Researcher: This site on ArsD, the arsenical resistance operon repressor from Enterococcus, poses a mixed chemical problem. Greasy and acidic side chains lie close together along a largely helical stretch, beside a strand whose backbone offers hydrogen bonds. A nanobody has to accommodate them all.

The target is: MIISYYVFDQIDDEELFIFKSLHEDFATKEFYNRTNVKKLETNLFILSNSIKPFIENSEIFELLRREDIKSLPIIEIDKQIVKIGNYLSLEELSELTGIGMSVQRKD

The starting nanobody is: QLQLQESGPGLVKPSETLSLTCTVSGGSIDSSKYSLGWIRQPPGKGLEWIGHIVIEVPLFYNPSLENRVTISVDTSKNQFSLKLSSVTAADTAVYYCARVRLGDPDSYHRGQGTLVTVSS

Predicted complex (target, then binder):
Amino acid sequence: MIISYYVFDQIDDEELFIFKSLHEDFATKEFYNRTNVKKLETNLFILSNSIKPFIENSEIFELLRREDIKSLPIIEIDKQIVKIGNYLSLEELSELTGIGMSVQRKD
Amino acid sequence: QLQLQESGPGLVKPSETLSLTCTVSGGSIDSSKYSLGWIRQPPGKGLEWIGHIVIEVPLFYNPSLENRVTISVDTSKNQFSLKLSSVTAADTAVYYCARVRLGDPDSYHRGQGTLVTVSS
């Protein structure tokens, strides 16, 4: 399973932060990869950092040409777009990956 | 210099809650830059992931533990803890705490481990 986030920039958004945390958590992905038939790979592509991943994906590029940055964020799973204009919720991301997820408040 | 030390009861009765504390010295846990977590090794088995928390927001946990996992952080004591509810004999293991800076796998540190036995 390959999950790719195409985002405009790195804003303070809780749903983006959840995915970013998973993306950078090598221990969680290594565990997942040992126990599952499909391996989990994650990509985070940021338009303000580099346009290259956006133009290399023709489906993403066509959306940007038609809808401009209003189409972002765009989320692909296994080369299929599953979300346009919104992030995945914690519940959606948990269900898709099979990783247990919860938000825990300080205190 | 960075040290992680597990502490807690070595014996827990079935159906009770396993509770462990990790005390961190020589480093901080007061940042959204750290993933703080727990790993265990059952007798004669490999390492098994329990879960990790990035402070205040996501807990990622092993779904086989069926949401029995709580990880909490006490920044004033530079400590974080594990609670594993409704334990059985299958939860007997050596438990390790760990800290890693997000995006930097070479920053991974693990404690020496503590044995927890679940028995009547």

Modeller: The structures and the changes in binding all come from computational prediction, not laboratory measurement. Numbering runs sequentially along each chain, without an antibody scheme. Each substitution is made on, and compared with, the best design so far, called the reference.

Researcher: The binder's Ser35, in CDR1, only grazes the target's Asp25. Could Ser35 to Leu cost the binder some grip?

Modeller: Yes, the predicted grip loosens, and the binder has no reliable placement. A larger, greasy side chain may be unwelcome beside that carboxylate.

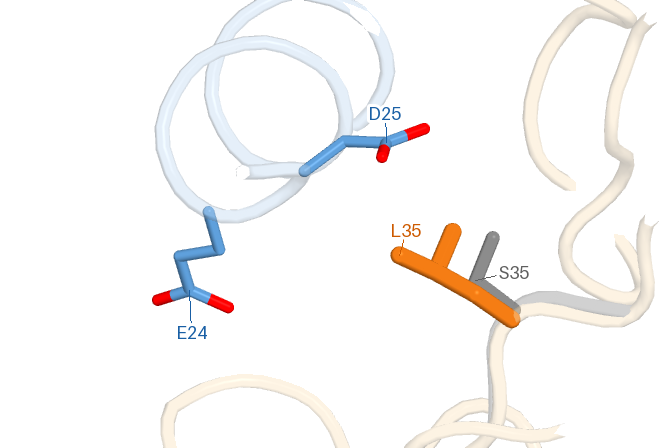
Ser35 to Leu, laid onto the reference pose near target Glu24 and Asp25, with the old side chain gray, the new one orange and target residues blue. These views use one predicted model apiece and draw its polar contacts as dashes; the text follows the consensus of the predictions, so the two can differ.

Researcher: Good or bad for binding: Ser35 to Phe, at that same light contact with target Asp25?

Modeller: Bad, by prediction, and the docking is again uncertain. Both replacements suggest that this spot suits something small and polar.

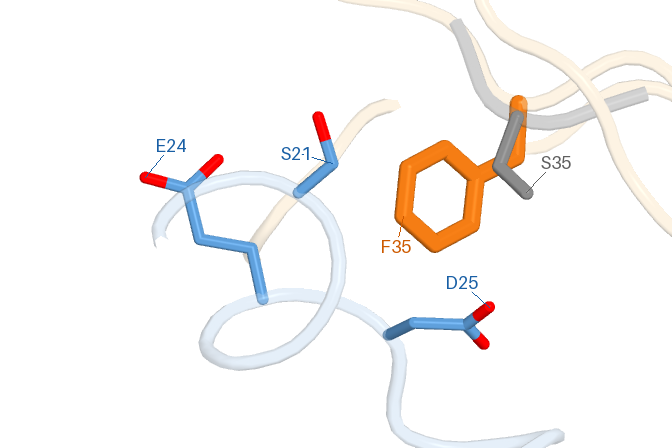
Ser35 to Phe, with target Ser21, Glu24 and Asp25.

Researcher: In CDR2, the binder's Tyr61 rests against target Gly100 and Met101, with a backbone hydrogen bond to that glycine. Is binding impaired by Tyr61 to Gln?

Modeller: Yes, modelled binding is impaired, and no dependable complex emerges. Glutamine has the same backbone groups, so the likely loss is the ring's packing surface.

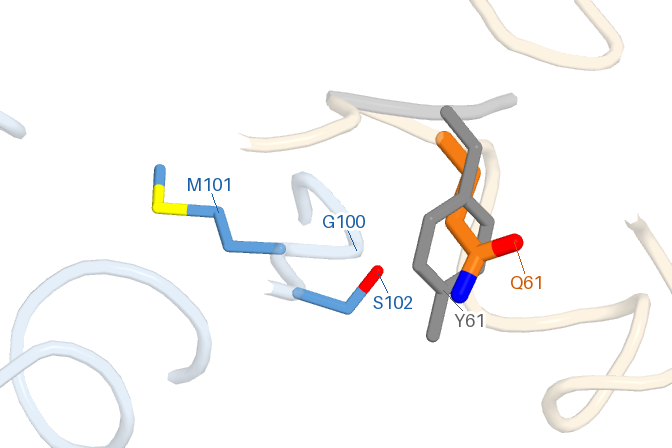
Tyr61 to Gln, with target Gly100, Met101 and Ser102.

Researcher: The binder's Phe60 sits among target Ile18, Ser21, Leu22, Ile99 and Met101. Should Phe60 to His go into affinity maturation?

Modeller: No, it is predicted to undermine binding, and leaves the pose unresolved. Histidine's smaller, more polar ring probably matches this mostly hydrophobic patch poorly.

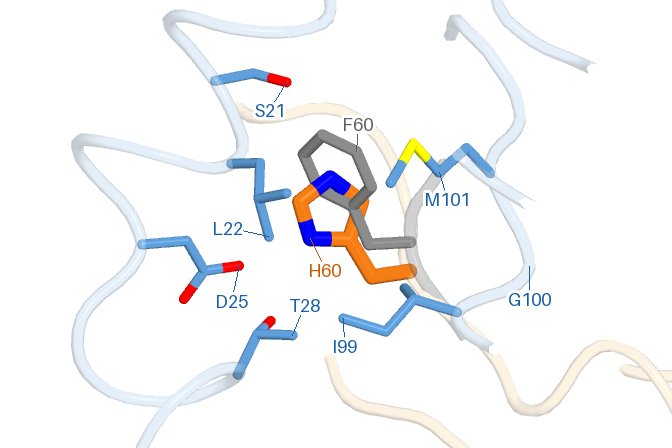
Phe60 to His, with target residues including Ser21, Leu22, Ile99 and Met101.

Researcher: In CDR3, the binder's Leu102 leans on target Glu24. Is Leu102 to His likely to make the binder stickier?

Modeller: No, it is expected to be less sticky. There is no trustworthy pose to inspect, but a flat, polar ring may not reproduce leucine's fit.

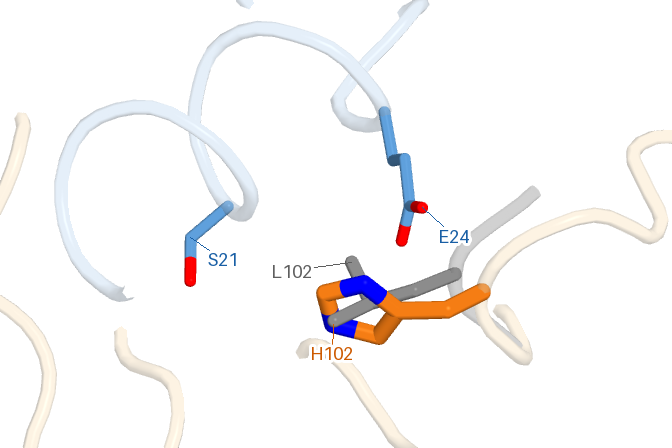
Leu102 to His, laid onto the reference pose, with target Ser21 and Glu24.

Researcher: The binder's Ile55, in CDR2, has no consistent contact with the target. How does Ile55 to Lys alter recognition?

Modeller: Predicted recognition improves greatly. The lysine lies against target Phe17 and forms a salt bridge with target Glu24, so its hydrocarbon stem and charged tip seem to satisfy both kinds of surface. Elsewhere, binder Val54 gains contact with target Asp25, while binder Pro58 loses target Ile18. This design becomes the reference.

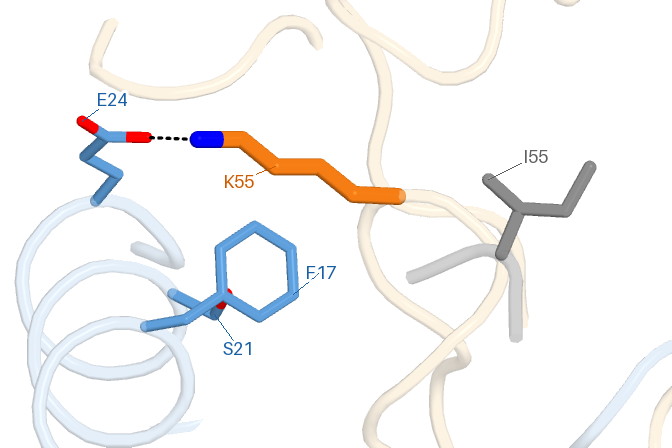
Ile55 to Lys, with target Phe17, Ser21 and Glu24.

Researcher: The binder's Val54 now touches target Ser21 and Asp25. Could Val54 to Ala weaken the grip?

Modeller: Yes, the computed grip loosens sharply, with no convincing arrangement of the chains. Alanine is probably too short to fill the space that valine occupies.

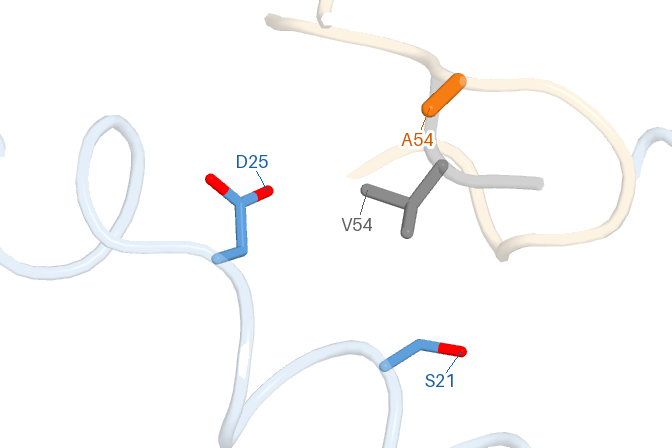
Val54 to Ala, with target Ser21 and Asp25.

Researcher: The binder's Val100, in CDR3, meets target Ala27. Is Val100 to Met good or bad for binding?

Modeller: Neither, in the prediction. Methionine reaches target Asp25 and Phe26 as well as Ala27, and binder Tyr108 also picks up that alanine. The extra contacts bring no evident benefit, so the reference keeps valine.

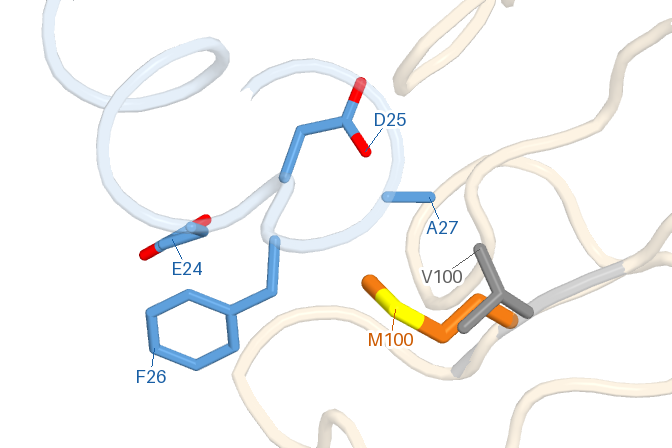
Val100 to Met, with target Glu24, Asp25, Phe26 and Ala27.

Researcher: In this reference, the binder's Leu102 lies against both Glu24 and Asp25 of the target. Does Leu102 to Asn impair binding?

Modeller: Yes, predicted binding is severely impaired, and the binder cannot be placed with confidence. Even beside acidic residues, a shorter polar group may be a poor exchange for leucine, which can pack against their carbon atoms.

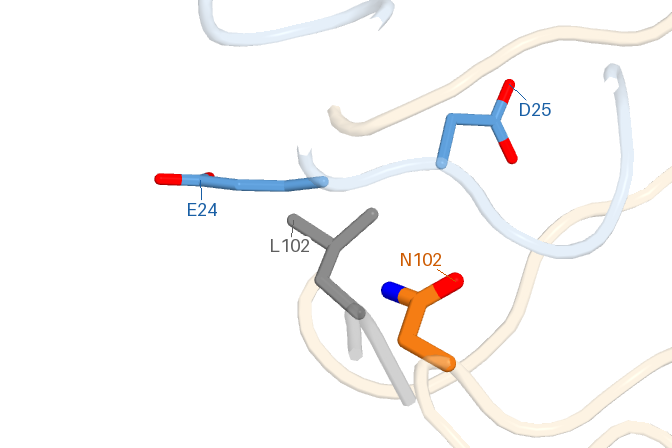
Leu102 to Asn, with target Glu24 and Asp25.

Researcher: The binder's Leu59, in CDR2, makes a backbone hydrogen bond with target Ser102 and touches target Gln104. Does Leu59 to Met belong in affinity maturation?

Modeller: No, it is expected to undermine binding badly. The hydrogen bond survives and binder Pro58 regains target Ile18, but the packing against target Gln104 goes. Leucine's branched shape may sit better along the strand than flexible methionine.

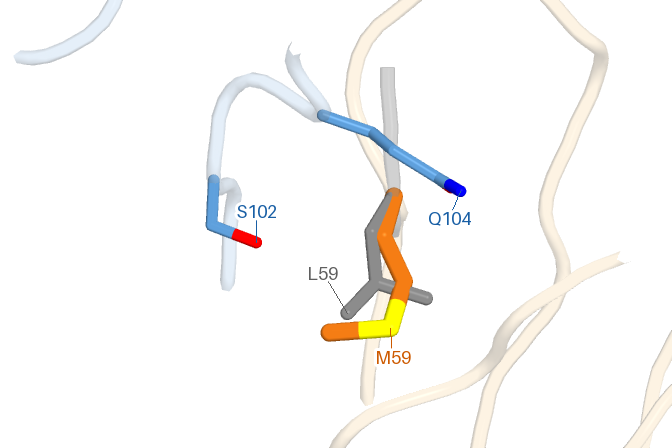
Leu59 to Met, with target Ser102 and Gln104.

Researcher: Would Leu102 to Ile, swapping the leucine against target Glu24 and Asp25 for its isomer, make the binder stickier?

Modeller: No, it is predicted to be far less sticky. Isoleucine only brushes target Glu24, and binder Gly103 loses its backbone hydrogen bond to that residue. Branching nearer the backbone may shift the loop, so hydrophobicity alone seems insufficient.

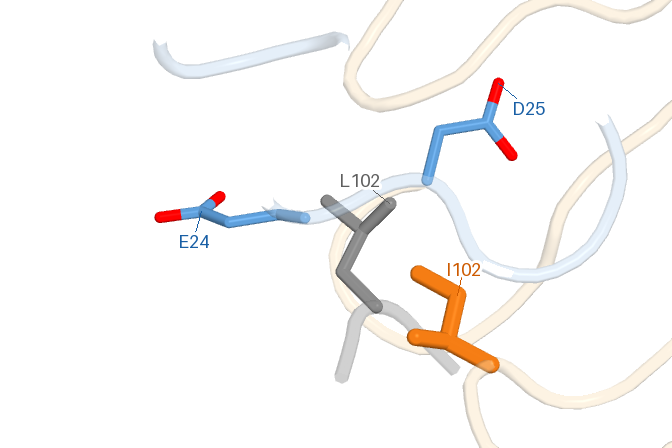
Leu102 to Ile, with target Glu24 and Asp25.

Researcher: How does Leu102 to Lys alter recognition, given that the leucine touches those two target acids?

Modeller: Modelled recognition worsens greatly. The new lysine contacts target Glu24 and forms a salt bridge with it, but binder Lys55 loses its own bridge there. Binder Val54 also loses target Ser21, and binder Val57 loses its backbone bond to target Gln104, although binder Pro58 regains target Ile18. The lysines may be competing for one carboxylate, at CDR2's expense.

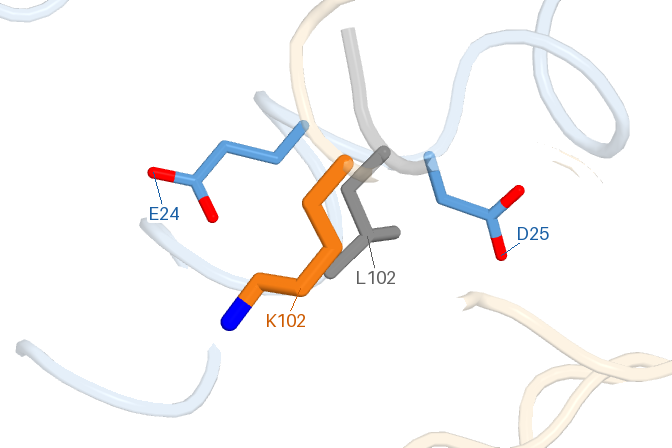
Leu102 to Lys, with target Glu24 and Asp25.

Researcher: The binder's Lys55 spans target Phe17 and Glu24. Could Lys55 to Leu cost some grip?

Modeller: Yes, the predicted grip loosens a great deal. Leucine finds no lasting contact, like the original isoleucine. Binder Val54 loses target Ser21 and Asp25, and the backbone bond from binder Val57 to target Gln104 disappears, while binder Pro58 recovers target Ile18. Lysine's reach and charge apparently help seat the surrounding loop.

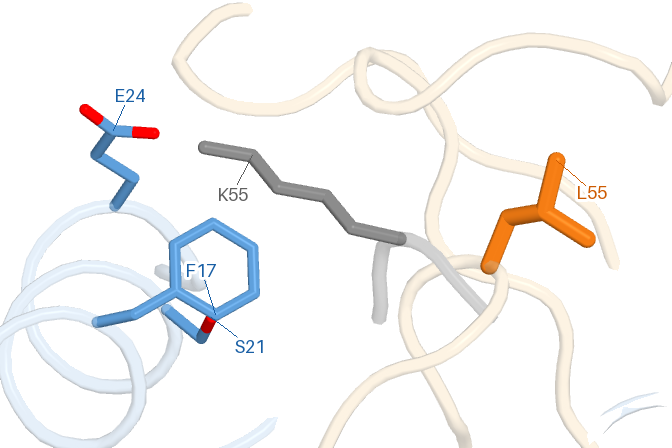
Lys55 to Leu, with target Phe17, Ser21 and Glu24.

Researcher: Good or bad for binding: Tyr61 to Trp, enlarging the binder's ring on target Gly100 and Met101?

Modeller: Very bad, as computed. Tryptophan keeps those contacts and the backbone bond and adds target Ser102, but binder Glu56 loses a salt bridge with target Lys106. The bulkier ring may displace CDR2. Taken with the glutamine round, this suggests a need for a ring of about tyrosine's size.

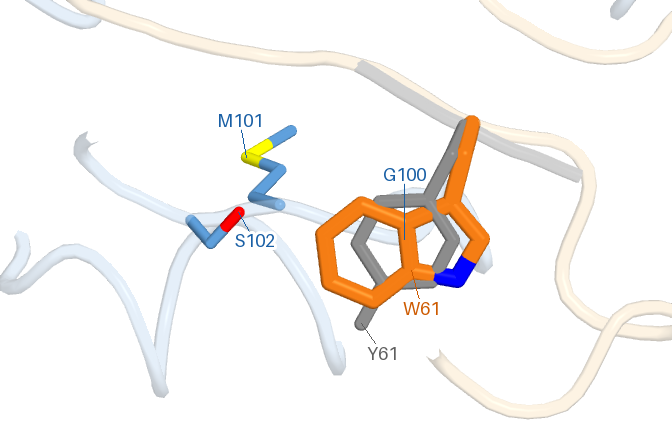
Tyr61 to Trp, with target Gly100, Met101 and Ser102.

Researcher: The binder's Gly103, in CDR3, shares a backbone hydrogen bond with target Glu24. Is binding impaired by Gly103 to Ala?

Modeller: No, predicted binding is preserved. So is the hydrogen bond, which suggests there is room for a methyl group. With no clear gain, the reference keeps glycine.

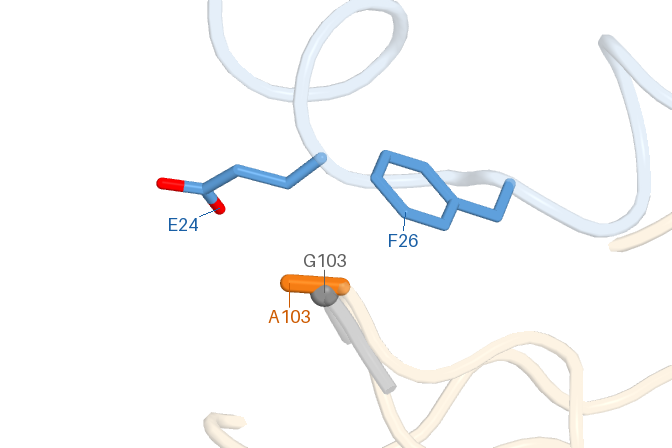
Gly103 to Ala, with target Glu24 and Phe26.

Researcher: Should affinity maturation include Leu102 to Met, where the binder's leucine meets target Glu24 and Asp25?

Modeller: No, it is predicted to undermine binding heavily. Methionine makes only glancing contact with target Glu24. As with the other replacements here, what seems to be missing is leucine's particular shape.

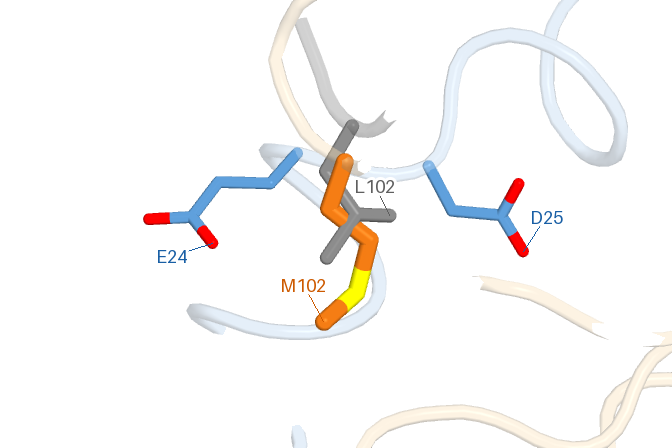
Leu102 to Met, with target Glu24 and Asp25.

Researcher: The binder's His52, in CDR2, rests on target Ala27. Is His52 to Gly likely to make the binder stickier?

Modeller: No, it is expected to be much less sticky. Glycine holds no stable contact with the target. Removing the side chain probably leaves a gap and may also make the loop floppier.

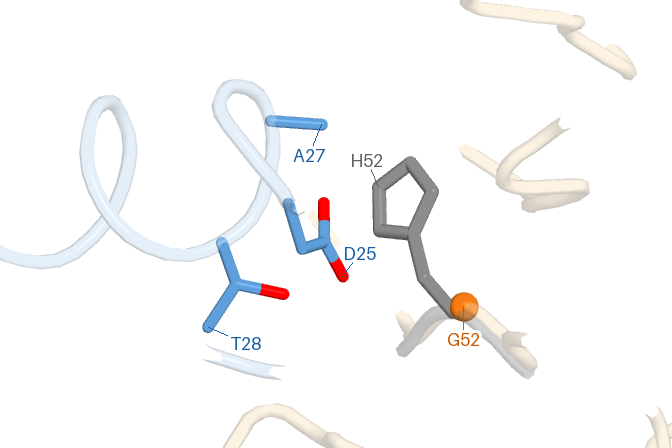
His52 to Gly, with target Asp25, Ala27 and Thr28.

Researcher: The binder's Pro58, also in CDR2, touches target Phe17. How does Pro58 to Leu alter recognition?

Modeller: Recognition improves in the prediction. Leucine contacts both Phe17 and Ile18 of the target, although binder Val54 loses target Ser21. The larger hydrophobic side chain probably covers this greasy part of the helix better. The substitution joins the reference.

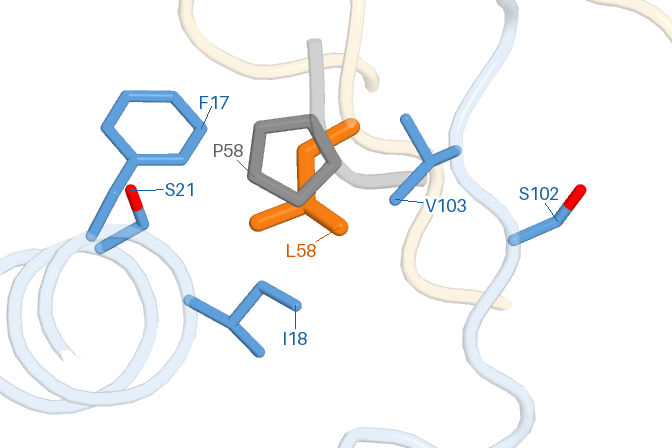
Pro58 to Leu, with target residues including Phe17, Ile18 and Ser21.

Researcher: Which design is best overall?

Modeller: The one carrying Ile55 to Lys and Pro58 to Leu. Its predicted binding is far better than that of the starting design, and its interface is modelled with confidence.

Its sequence is: QLQLQESGPGLVKPSETLSLTCTVSGGSIDSSKYSLGWIRQPPGKGLEWIGHIVKEVLLFYNPSLENRVTISVDTSKNQFSLKLSSVTAADTAVYYCARVRLGDPDSYHRGQGTLVTVSS

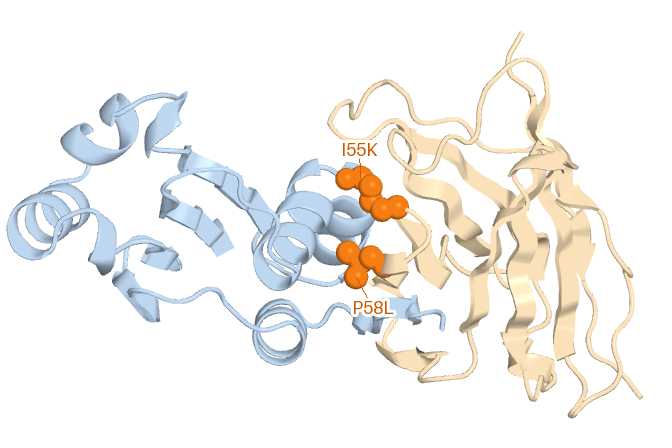
The whole final complex, with the target pale blue, the binder pale orange and the side chains that differ from the start as orange spheres.

Researcher: What does this target want from a binder?

Modeller: The predictions favor a CDR2 that engages both strand and helix. Binder Val57, Leu59 and Tyr61 pair their backbones with target Gln104, Ser102 and Gly100, respectively, while binder Phe60 supplies a nonpolar ring against target Leu22, Ile99 and Met101. At binder position 55 they favor a long, positive side chain reaching across target Phe17 to Glu24, and at 58 a hydrophobic one covering target Phe17 and Ile18.

Around target Glu24 to Ala27, they favor keeping the binder's small, polar Ser35, which hydrogen-bonds to target Asp25 in the final model, and the packing from binder His52, Val54 and Leu102. Binder position 100 tolerates methionine and 103 tolerates alanine. Binder Trp49 and Pro105 also make contact, but are untested.

The predictions argue against greasy bulk at binder position 35, trimming 52 or 54, a polar ring at 60, and a second lysine competing for target Glu24. They also disfavor seemingly conservative swaps at binder Leu59, Tyr61 and Leu102, where exact shape appears to matter as well as chemical class.